# Mutating a minibinder against an Algoriphagus outer membrane protein

The starting design was a 68-residue minibinder modelled with its fourth strand paired alongside a strand of the target, an outer membrane protein beta-barrel domain-containing protein from Algoriphagus. All structures and binding outcomes here were computed, not measured.

Target sequence: MSLKTTILLSFALFFYLNSIAQEKAYFNQTELGFLYGKGSEQWDGRKEHRIDVSLITFHGIRLTKNQVIGFSTGLDQYEELSIIPLALGWRGFLGQEGKPKVFAGLDFGGGSALLEKKEENEWSKSWYEGGYLVSPSLGASFPAKKGKSALTISFAYKRQQISQFVGTFLPPGSTSVPNDLLPPGYSTLTETNFLFRSFVFRAGLMF

Starting design: MEEILLYVYKDGYTIQTTKAVEVSPGYYIVIIETYNYDDDFFGPESYTRTYILLTEEELEEFERRLRR

The two are predicted to dock like this:
């Protein structure tokens, strides 16, 4: 199957799902919140607490009255790093229609560091890449008196890997050495994989 | 190819290994891996890997500096 065919089928599926969503199958949950954890180690060995901002929007299809699958995206900050999460997810609800419900969620996928600038000069290059994301959650929904919207609050645990790469170039005129470990043109490469672990408190709306 | 273990450092929260791999005749890549363990459920945990391309002569000098 060609790339063009795959893209067209994906768009066709997207438009079909939007048509169904207008009738009742579509689910959206958009929440703003905070990521709490510990940050970088200070000069005295202590780690300061980290409070960062999170915006997440989840778009899905109701498989039953109580279960939704979909995907999430948004913007998460980790200290000075901005990550765009892209994750598949599930939400499960328990409770009576028209009354507050509790729910659980699970998101897994990855994050993108596209907003982070790559830096390069004659001697070196550095950049960030996003990594895997896993986030279980629990929450409650509070239906509006009219309409289909509900207020949500969520508490989650989030694991986000982020990688930093720093490489130095071979001097001009150096002999290239083929190998499977270093990219061509580099004399050194350092990869640092950070795993940020956060508690997340969010509030928002679902429809 | 066969990895040659050059150095191991270990303390309560850090494990570092240094290895070398011959990738072409007379050329080596030194691999330095550092794992910083953090048993704090909230804290960042990190793993660093560094690759360094060296000639055989440069590797011998690197080994001498490790022994000091």
């Amino acid at each position: 199957m060609s790339l063009k065919t795959t893209i067209l089928l994906s768009f066709a599926l997207f438009f079909y799902l939007n048509s169904i969503a207008q009738e009742k199958a579509y689910f959206n949950q958009t929440e703003l919140g905070f990521l709490y954890g510990k940050g970088s180690e200070q000069w005295d060995g202590r780690k300061e607490h980290r409070i960062d901002v999170s915006l997440i929007t989840f778009h899905g299809i109701r498989l039953t009255k109580n279960q939704v699958i979909g995907f999430s995206t948004g913007l998460d900050q980790y200290e000075e790093l901005s990550i765009i999460p892209l994750a598949l997810g599930w939400r499960g609800f328990l409770g009576q229609e028209g009354k507050p419900k509790v729910f659980a969620g699970l998101d897994f996928g990855g994050g993108s560091a596209l907003l982070e600038k790559k830096e390069e000069n004659e001697w070196s290059k550095s950049w960030y890449e996003g990594g895997y994301l896993v986030s279980p959650s629990l929450g409650a929904s509070f239906p509006a008196k009219k309409g289909k919207s509900a207020l949500t609050i969520s508490f989650a645990y989030k694991r986000q890997q982020i990688s930093q790469f720093v490489g130095t170039f071979l001097p001009p005129g150096s002999t290239s050495v083929p190998n499977d470990l270093l990219p061509p043109g580099y004399s050194t490469l350092t990869e640092t994989n950070f795993l940020f672990r956060s508690f997340v408190f969010r509030a928002g709306l679902m429809f | 190819m066969e990895e040659i273990l050059l150095y191991v450092y270990k303390d309560g929260y850090t494990i570092q290994t240094t290895k070398a791999v011959e990738v072409s005749p007379g050329y080596y890549i030194v691999i330095i891996e550092t794992y910083n363990y953090d048993d704090d459920f909230f804290g960042p945990e990190s793993y660093t890997r560094t690759y360094i391309l060296l000639t055989e002569e440069e590797l011998e000098e690197f080994e001498r500096r490790l022994r000091r």

Binder residues 45, 47, 49, 51 and 53 made backbone hydrogen bonds along target Ser187 to Leu195. At one end, the binder loop from Asp38 to Pro44 met target Lys38, Lys47, Arg197 and Phe199. At the other, binder Val23, Tyr27 and Ile29 rested against the target loop from Val177 to Leu182. All mutations were in the binder, and each variant was made from, and compared with, the best design so far.

## 1. Tyr27→Met/Thr48→Ile

Tyr27, in the third strand, touched target Val177, and Thr48, in the fourth, hydrogen-bonded to target Thr192. The pair was computed to be neutral and was not kept. Both new side chains touched the same partners, so nonpolar contact may have compensated for the lost hydrogen bond.

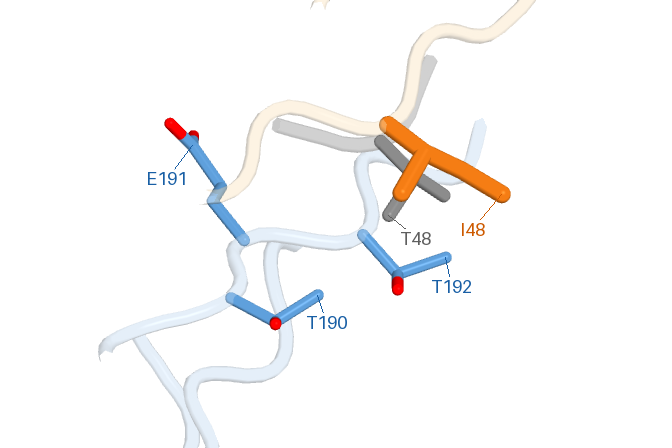
Thr48→Ile, with the old side chain gray, the new one orange, and target Thr190, Glu191 and Thr192 blue. Dashes in these pictures mark polar contacts in a single prediction; the discussion ignores those that don't recur across predictions.

## 2. Phe42→Asn

Loop residue Phe42 lay against target Gly37 and Phe199 and shared a backbone hydrogen bond with target Lys38. The mutation was computed to be favorable and was carried forward. Asn42 preserved those contacts and bonded to the backbone of target Tyr36, while the backbone of binder Phe41 gained a bond to target Tyr157. The loop may have settled better, though the contacts did not establish why.

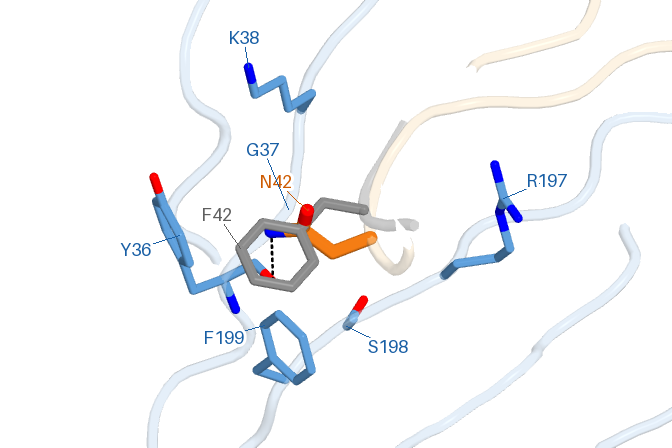
Phe42→Asn beside target Tyr36, Gly37, Lys38 and Phe199.

## 3. Thr17→Val

Thr17, in the second strand, had no steady contact with the target. Replacing its hydroxyl with a methyl group was computed to make little difference, and threonine stayed. Valine also lacked a steady partner, which probably explained the result.

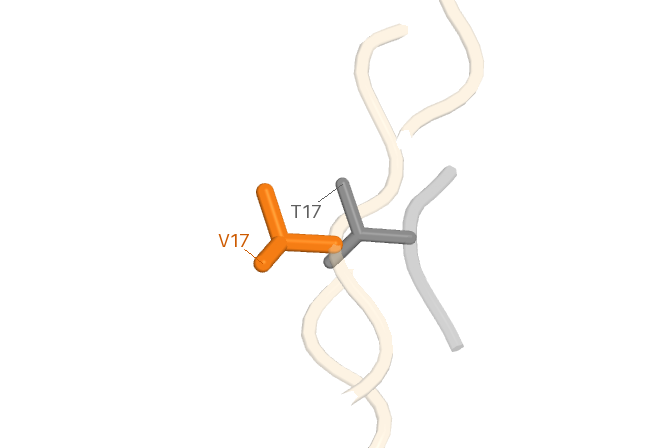
Thr17→Val, with no target residue near enough to be drawn.

## 4. Asp40→Ser

In the loop, Asp40 formed a salt bridge with target Lys38 and a backbone hydrogen bond to target Arg197. Serine was computed to be neutral and was set aside. It lost the salt bridge but retained the backbone bond and still touched the lysine, suggesting that this charge was dispensable.

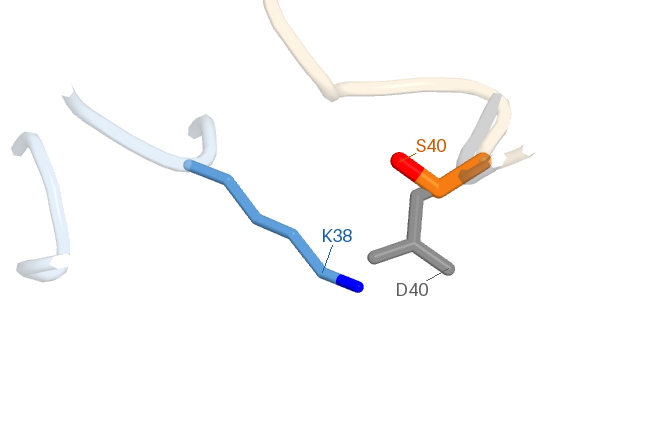
Asp40→Ser next to target Lys38.

## 5. Phe41→Pro/Pro44→Gln

Phe41 touched target Tyr157 and Phe199, while Pro44, further along the loop, now leaned on target Lys38. Computed to be favorable, this variant became the best design so far. Pro41 kept the backbone bond to target Tyr157 and the contact with target Phe199, and Gln44 reached target Phe196. Because proline restricts the backbone, moving it may have favored a better-fitting loop shape, but neither mutation was tested alone.

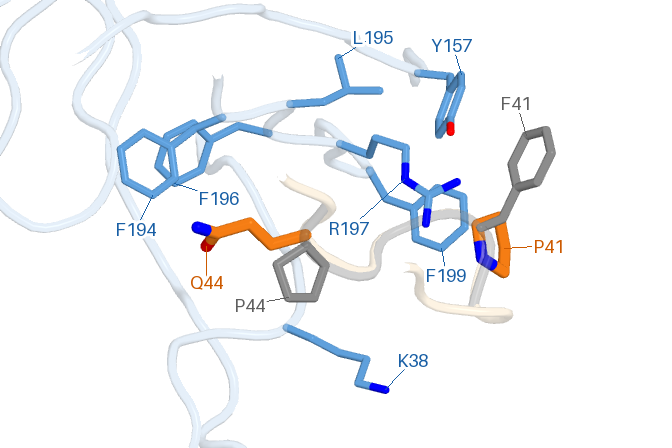
Phe41→Pro/Pro44→Gln among target Lys38, Tyr157, Phe196 and Phe199.

## 6. Asn42→Asp

Asn42 sat against target Gly37 and Phe199, its backbone bonded to target Lys38. The computed effect of aspartate was neutral, so it was not adopted. Asp42 added a hydrogen bond to target His49, but desolvating a charge may have offset that gain.

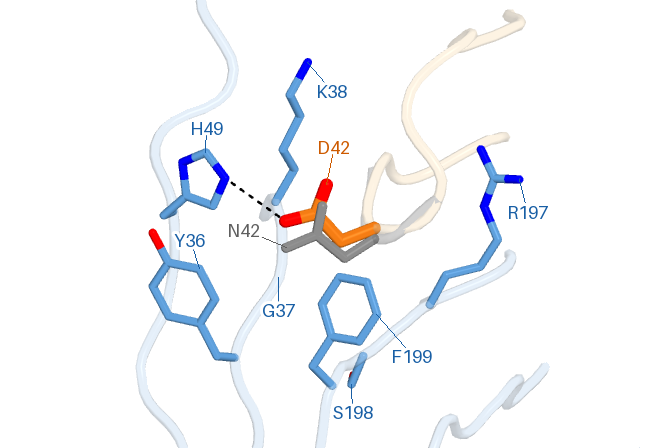
Asn42→Asp near target Gly37, Lys38, His49 and Phe199.

## 7. Gln44→Ile/Glu45→Asn

Gln44 touched target Phe196, and Glu45, at the start of the fourth strand, formed a salt bridge with target Arg197. Together the mutations were computed to be neutral and were dropped. Ile44 spread across target Gly39, Phe194 and Phe196, while Asn45 offered the arginine a hydrogen bond. Broader nonpolar contact may have balanced the lost charge pairing.

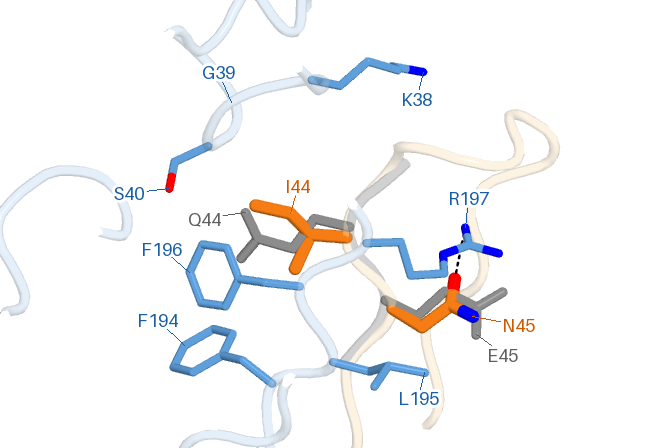
Gln44→Ile/Glu45→Asn with target Gly39, Phe194, Phe196 and Arg197.

## 8. Glu45→Asn/Thr48→Ile

Along the fourth strand, Glu45 paired with the charge of target Arg197, and Thr48 hydrogen-bonded to target Thr192. This combination was computed to be unfavorable and was discarded. The salt bridge became a hydrogen bond, Ile48 merely touched the threonine, and binder Ser46 lost contact with target Phe194. Each mutation had appeared in a neutral pair, so the cost may have come from weakening both polar links without compensation.

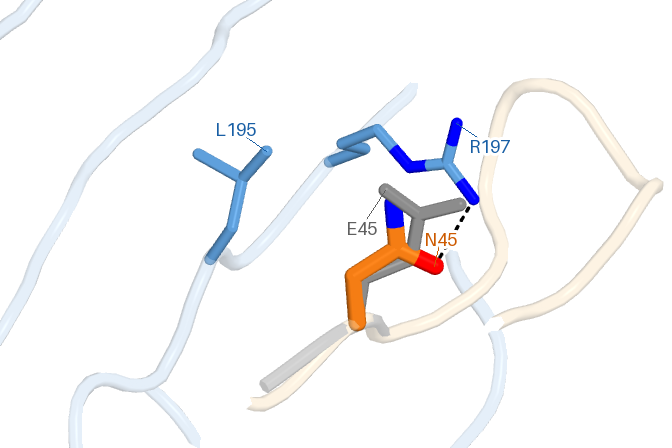
Glu45→Asn beside target Leu195 and Arg197.

## 9. Asn42→Trp

Tryptophan replaced the small loop residue lying on target Gly37 and Phe199. The change was computed to be neutral, and asparagine remained. Trp42 added contact with target Lys38, while binder Pro41 lost its contact with target Phe199, possibly an even trade. Tolerance of this large ring argued against size alone explaining the earlier gain from removing Phe42.

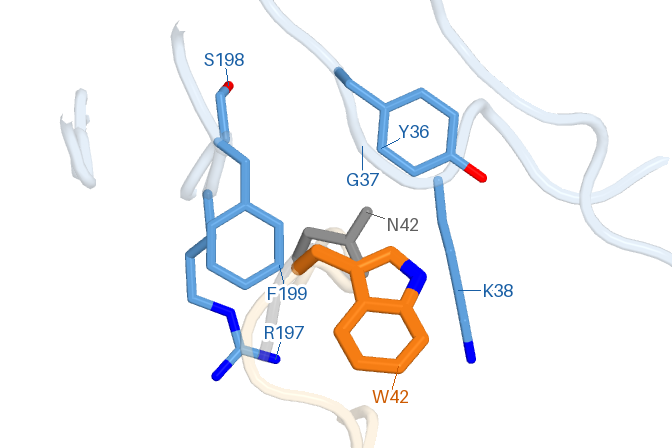
Asn42→Trp near target Gly37, Lys38 and Phe199.

## 10. Asp38→Leu

Loop residue Asp38 formed salt bridges with target Lys38 and Lys47 and a backbone hydrogen bond to target Arg197. Leucine was computed to be unfavorable and was not kept. It only grazed target Lys47, and binder Pro41 lost its hold on target Tyr157 and Phe199. A nonpolar side chain probably could not anchor the loop in this positively charged patch.

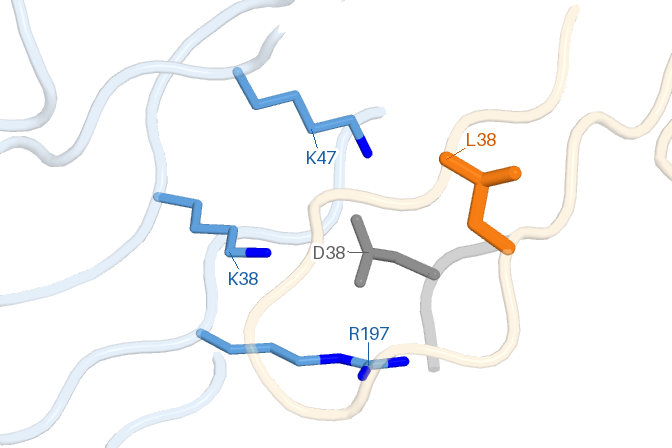
Asp38→Leu with target Lys38, Lys47 and Arg197.

## 11. Thr50→Tyr

Thr50, in the fourth strand, touched and hydrogen-bonded to target Thr190. The computed outcome was unfavorable, so threonine stayed. Tyr50 contacted target Thr188 instead, and binder Leu53 no longer nestled against target Ser187. Tyrosine was probably too long to reproduce the short bond between threonines on adjacent strands.

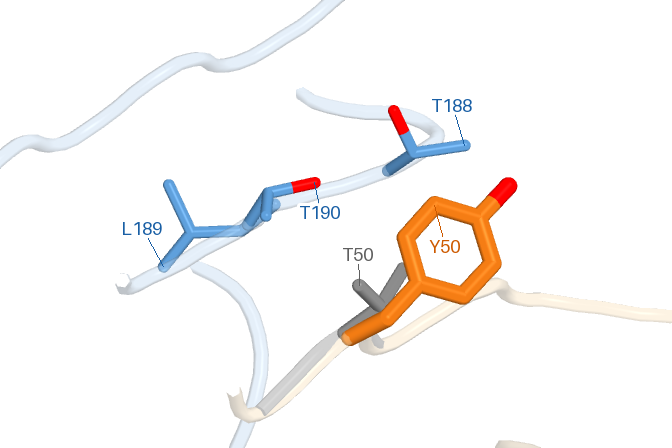
Thr50→Tyr alongside target Thr188, Leu189 and Thr190.

## 12. Asn42→Asp/Tyr47→Phe

Asn42 contacted target Gly37, Lys38 and Phe199, and strand residue Tyr47 met target Asn193 through its backbone. This variant was computed to be neutral and was set aside. Asp42 again bonded to target His49, and Phe47 preserved the strand pairing, suggesting that the tyrosine hydroxyl contributed little.

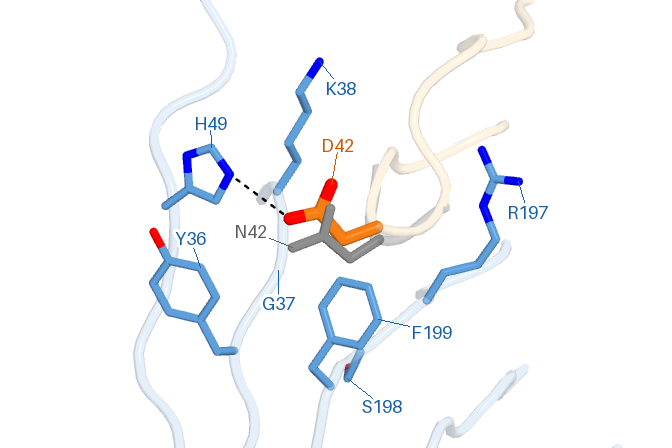
Asn42→Asp with target Gly37, Lys38, His49 and Phe199.

## 13. Val23→Asn/Gly43→Trp

Val23, in the second strand, touched target Asn179, and the backbone of loop residue Gly43 bonded to target Arg197. The pair was computed to be strongly unfavorable and was discarded. Asn23 added a bond to the backbone of target Pro178, but binder Ile29 lost contact with target Leu182. Trp43 gave up the arginine bond and lay against target Lys38, which lost its salt bridge to binder Asp38. The bulky ring may have disrupted the loop, although the two effects were not separated.

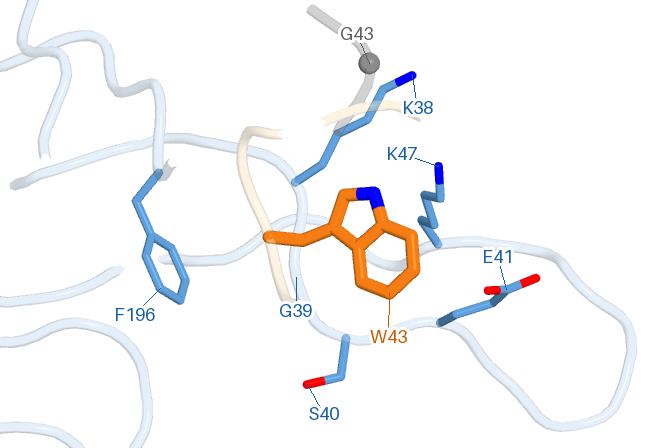
Gly43→Trp near target Lys38, Lys47 and Phe196, with the old binder laid onto the new pose.

## 14. Tyr47→Ile/Arg49→Val

Tyr47 and Arg49 paired through their backbones with target Asn193 and Glu191, respectively. Their replacement was computed to leave binding about unchanged and was not adopted. Both bonds survived, probably because beta-branched isoleucine and valine suit strands and the pairing did not need the old side chains.

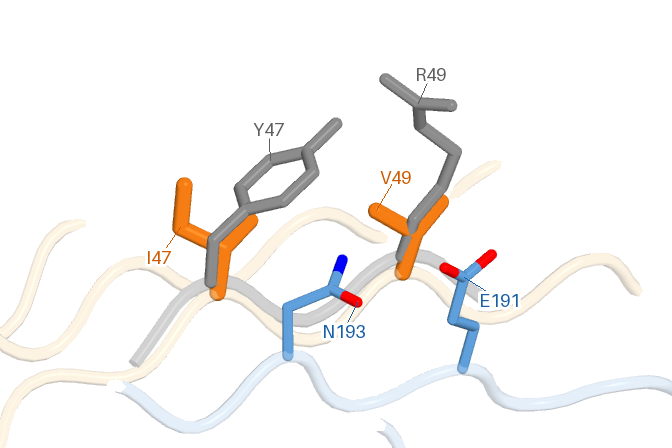
Tyr47→Ile/Arg49→Val beside target Glu191 and Asn193.

## 15. Ile29→Arg/Asn42→Arg

Ile29, in the third strand, nestled against target Asn179, Leu181 and Leu182, while Asn42 lay on target Gly37 and Phe199. Computed to be strongly unfavorable, the variant was dropped. Arg29 gained a salt bridge with target Asp180, and Arg42 bonded to target Tyr36 and His49, but binder Asp40 lost its salt bridge to target Lys38. Placing charge against the leucines, or positive charge near the basic patch, may have outweighed the new bonds. Either mutation could have been responsible.

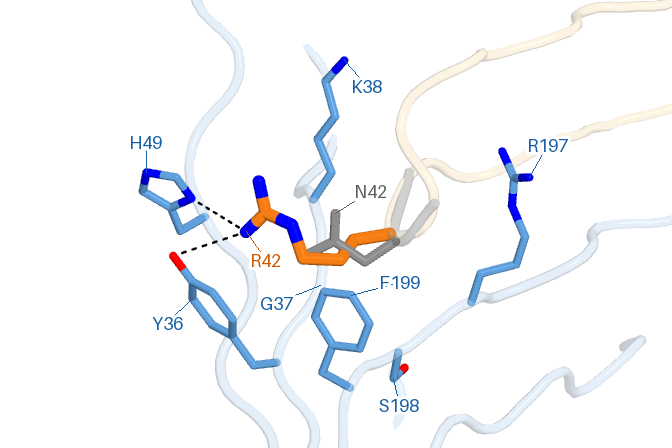
Asn42→Arg among target Tyr36, Lys38, His49 and Phe199.

## 16. Asp38→Ser/Gly43→Glu

Asp38 paired with target Lys38 and Lys47, and both it and Gly43 made backbone bonds to target Arg197. The exchange was computed to be neutral and was not carried forward. Both backbone bonds remained, and Glu43 took over the salt bridge to target Lys47. Unlike Asp38→Leu, this variant still presented a carboxylate to that lysine, which may explain why it was tolerated.

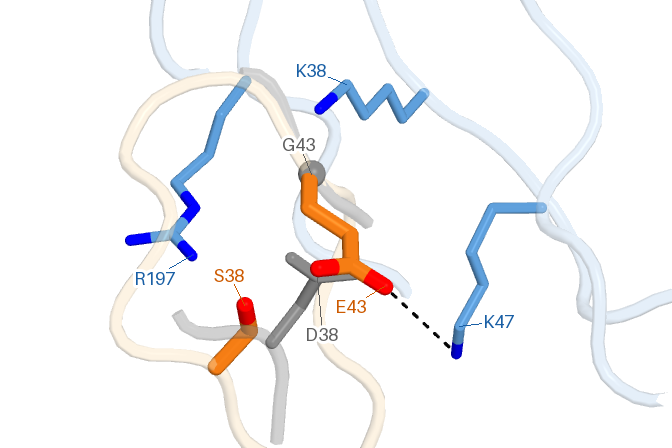
Asp38→Ser/Gly43→Glu with target Lys38, Lys47 and Arg197.

## The final design

Variant 5 was the best overall. It carried Phe41→Pro/Phe42→Asn/Pro44→Gln, a combination computed to be favorable relative to the start, and its interface was predicted with confidence.

Final sequence: MEEILLYVYKDGYTIQTTKAVEVSPGYYIVIIETYNYDDDPNGQESYTRTYILLTEEELEEFERRLRR

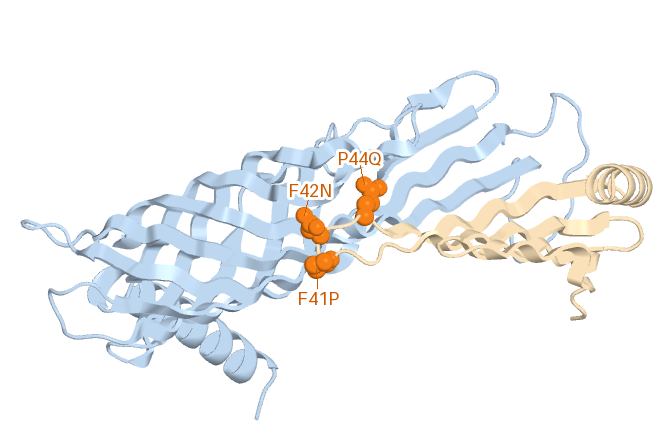
The whole final complex, with the target pale blue, the binder pale orange and side chains that differ from the start as orange spheres.

## What this target wants from a binder

The predictions favored a binder strand paired with target Ser187 to Leu195. Binder positions 47 and 49 worked through their backbones and accepted other strand-friendly side chains, whereas position 50 preferred a short, hydrogen-bonding threonine to tyrosine. Nonpolar binder Val23, Ile29 and Leu53, with aromatic Tyr27 and Tyr51, covered the target loop around Val177 to Leu182, although their individual contributions were not isolated.

Opposite target Lys38, Lys47 and Arg197, the models favored an acidic loop with backbone bonds to the arginine. Binder Asp38 appeared to anchor it, though serine served when glutamate occupied position 43, and the charge at position 40 was optional. The computed gains came from this loop: Asn42, later matched by aspartate or tryptophan, and Pro41 together with Gln44.

The predictions argued against leucine at binder position 38, tyrosine at 50, and giving up Glu45 and Thr48 together. The largest penalties came with Val23→Asn/Gly43→Trp and Ile29→Arg/Asn42→Arg, each of which changed both ends of the interface and fared poorly despite forming new bonds.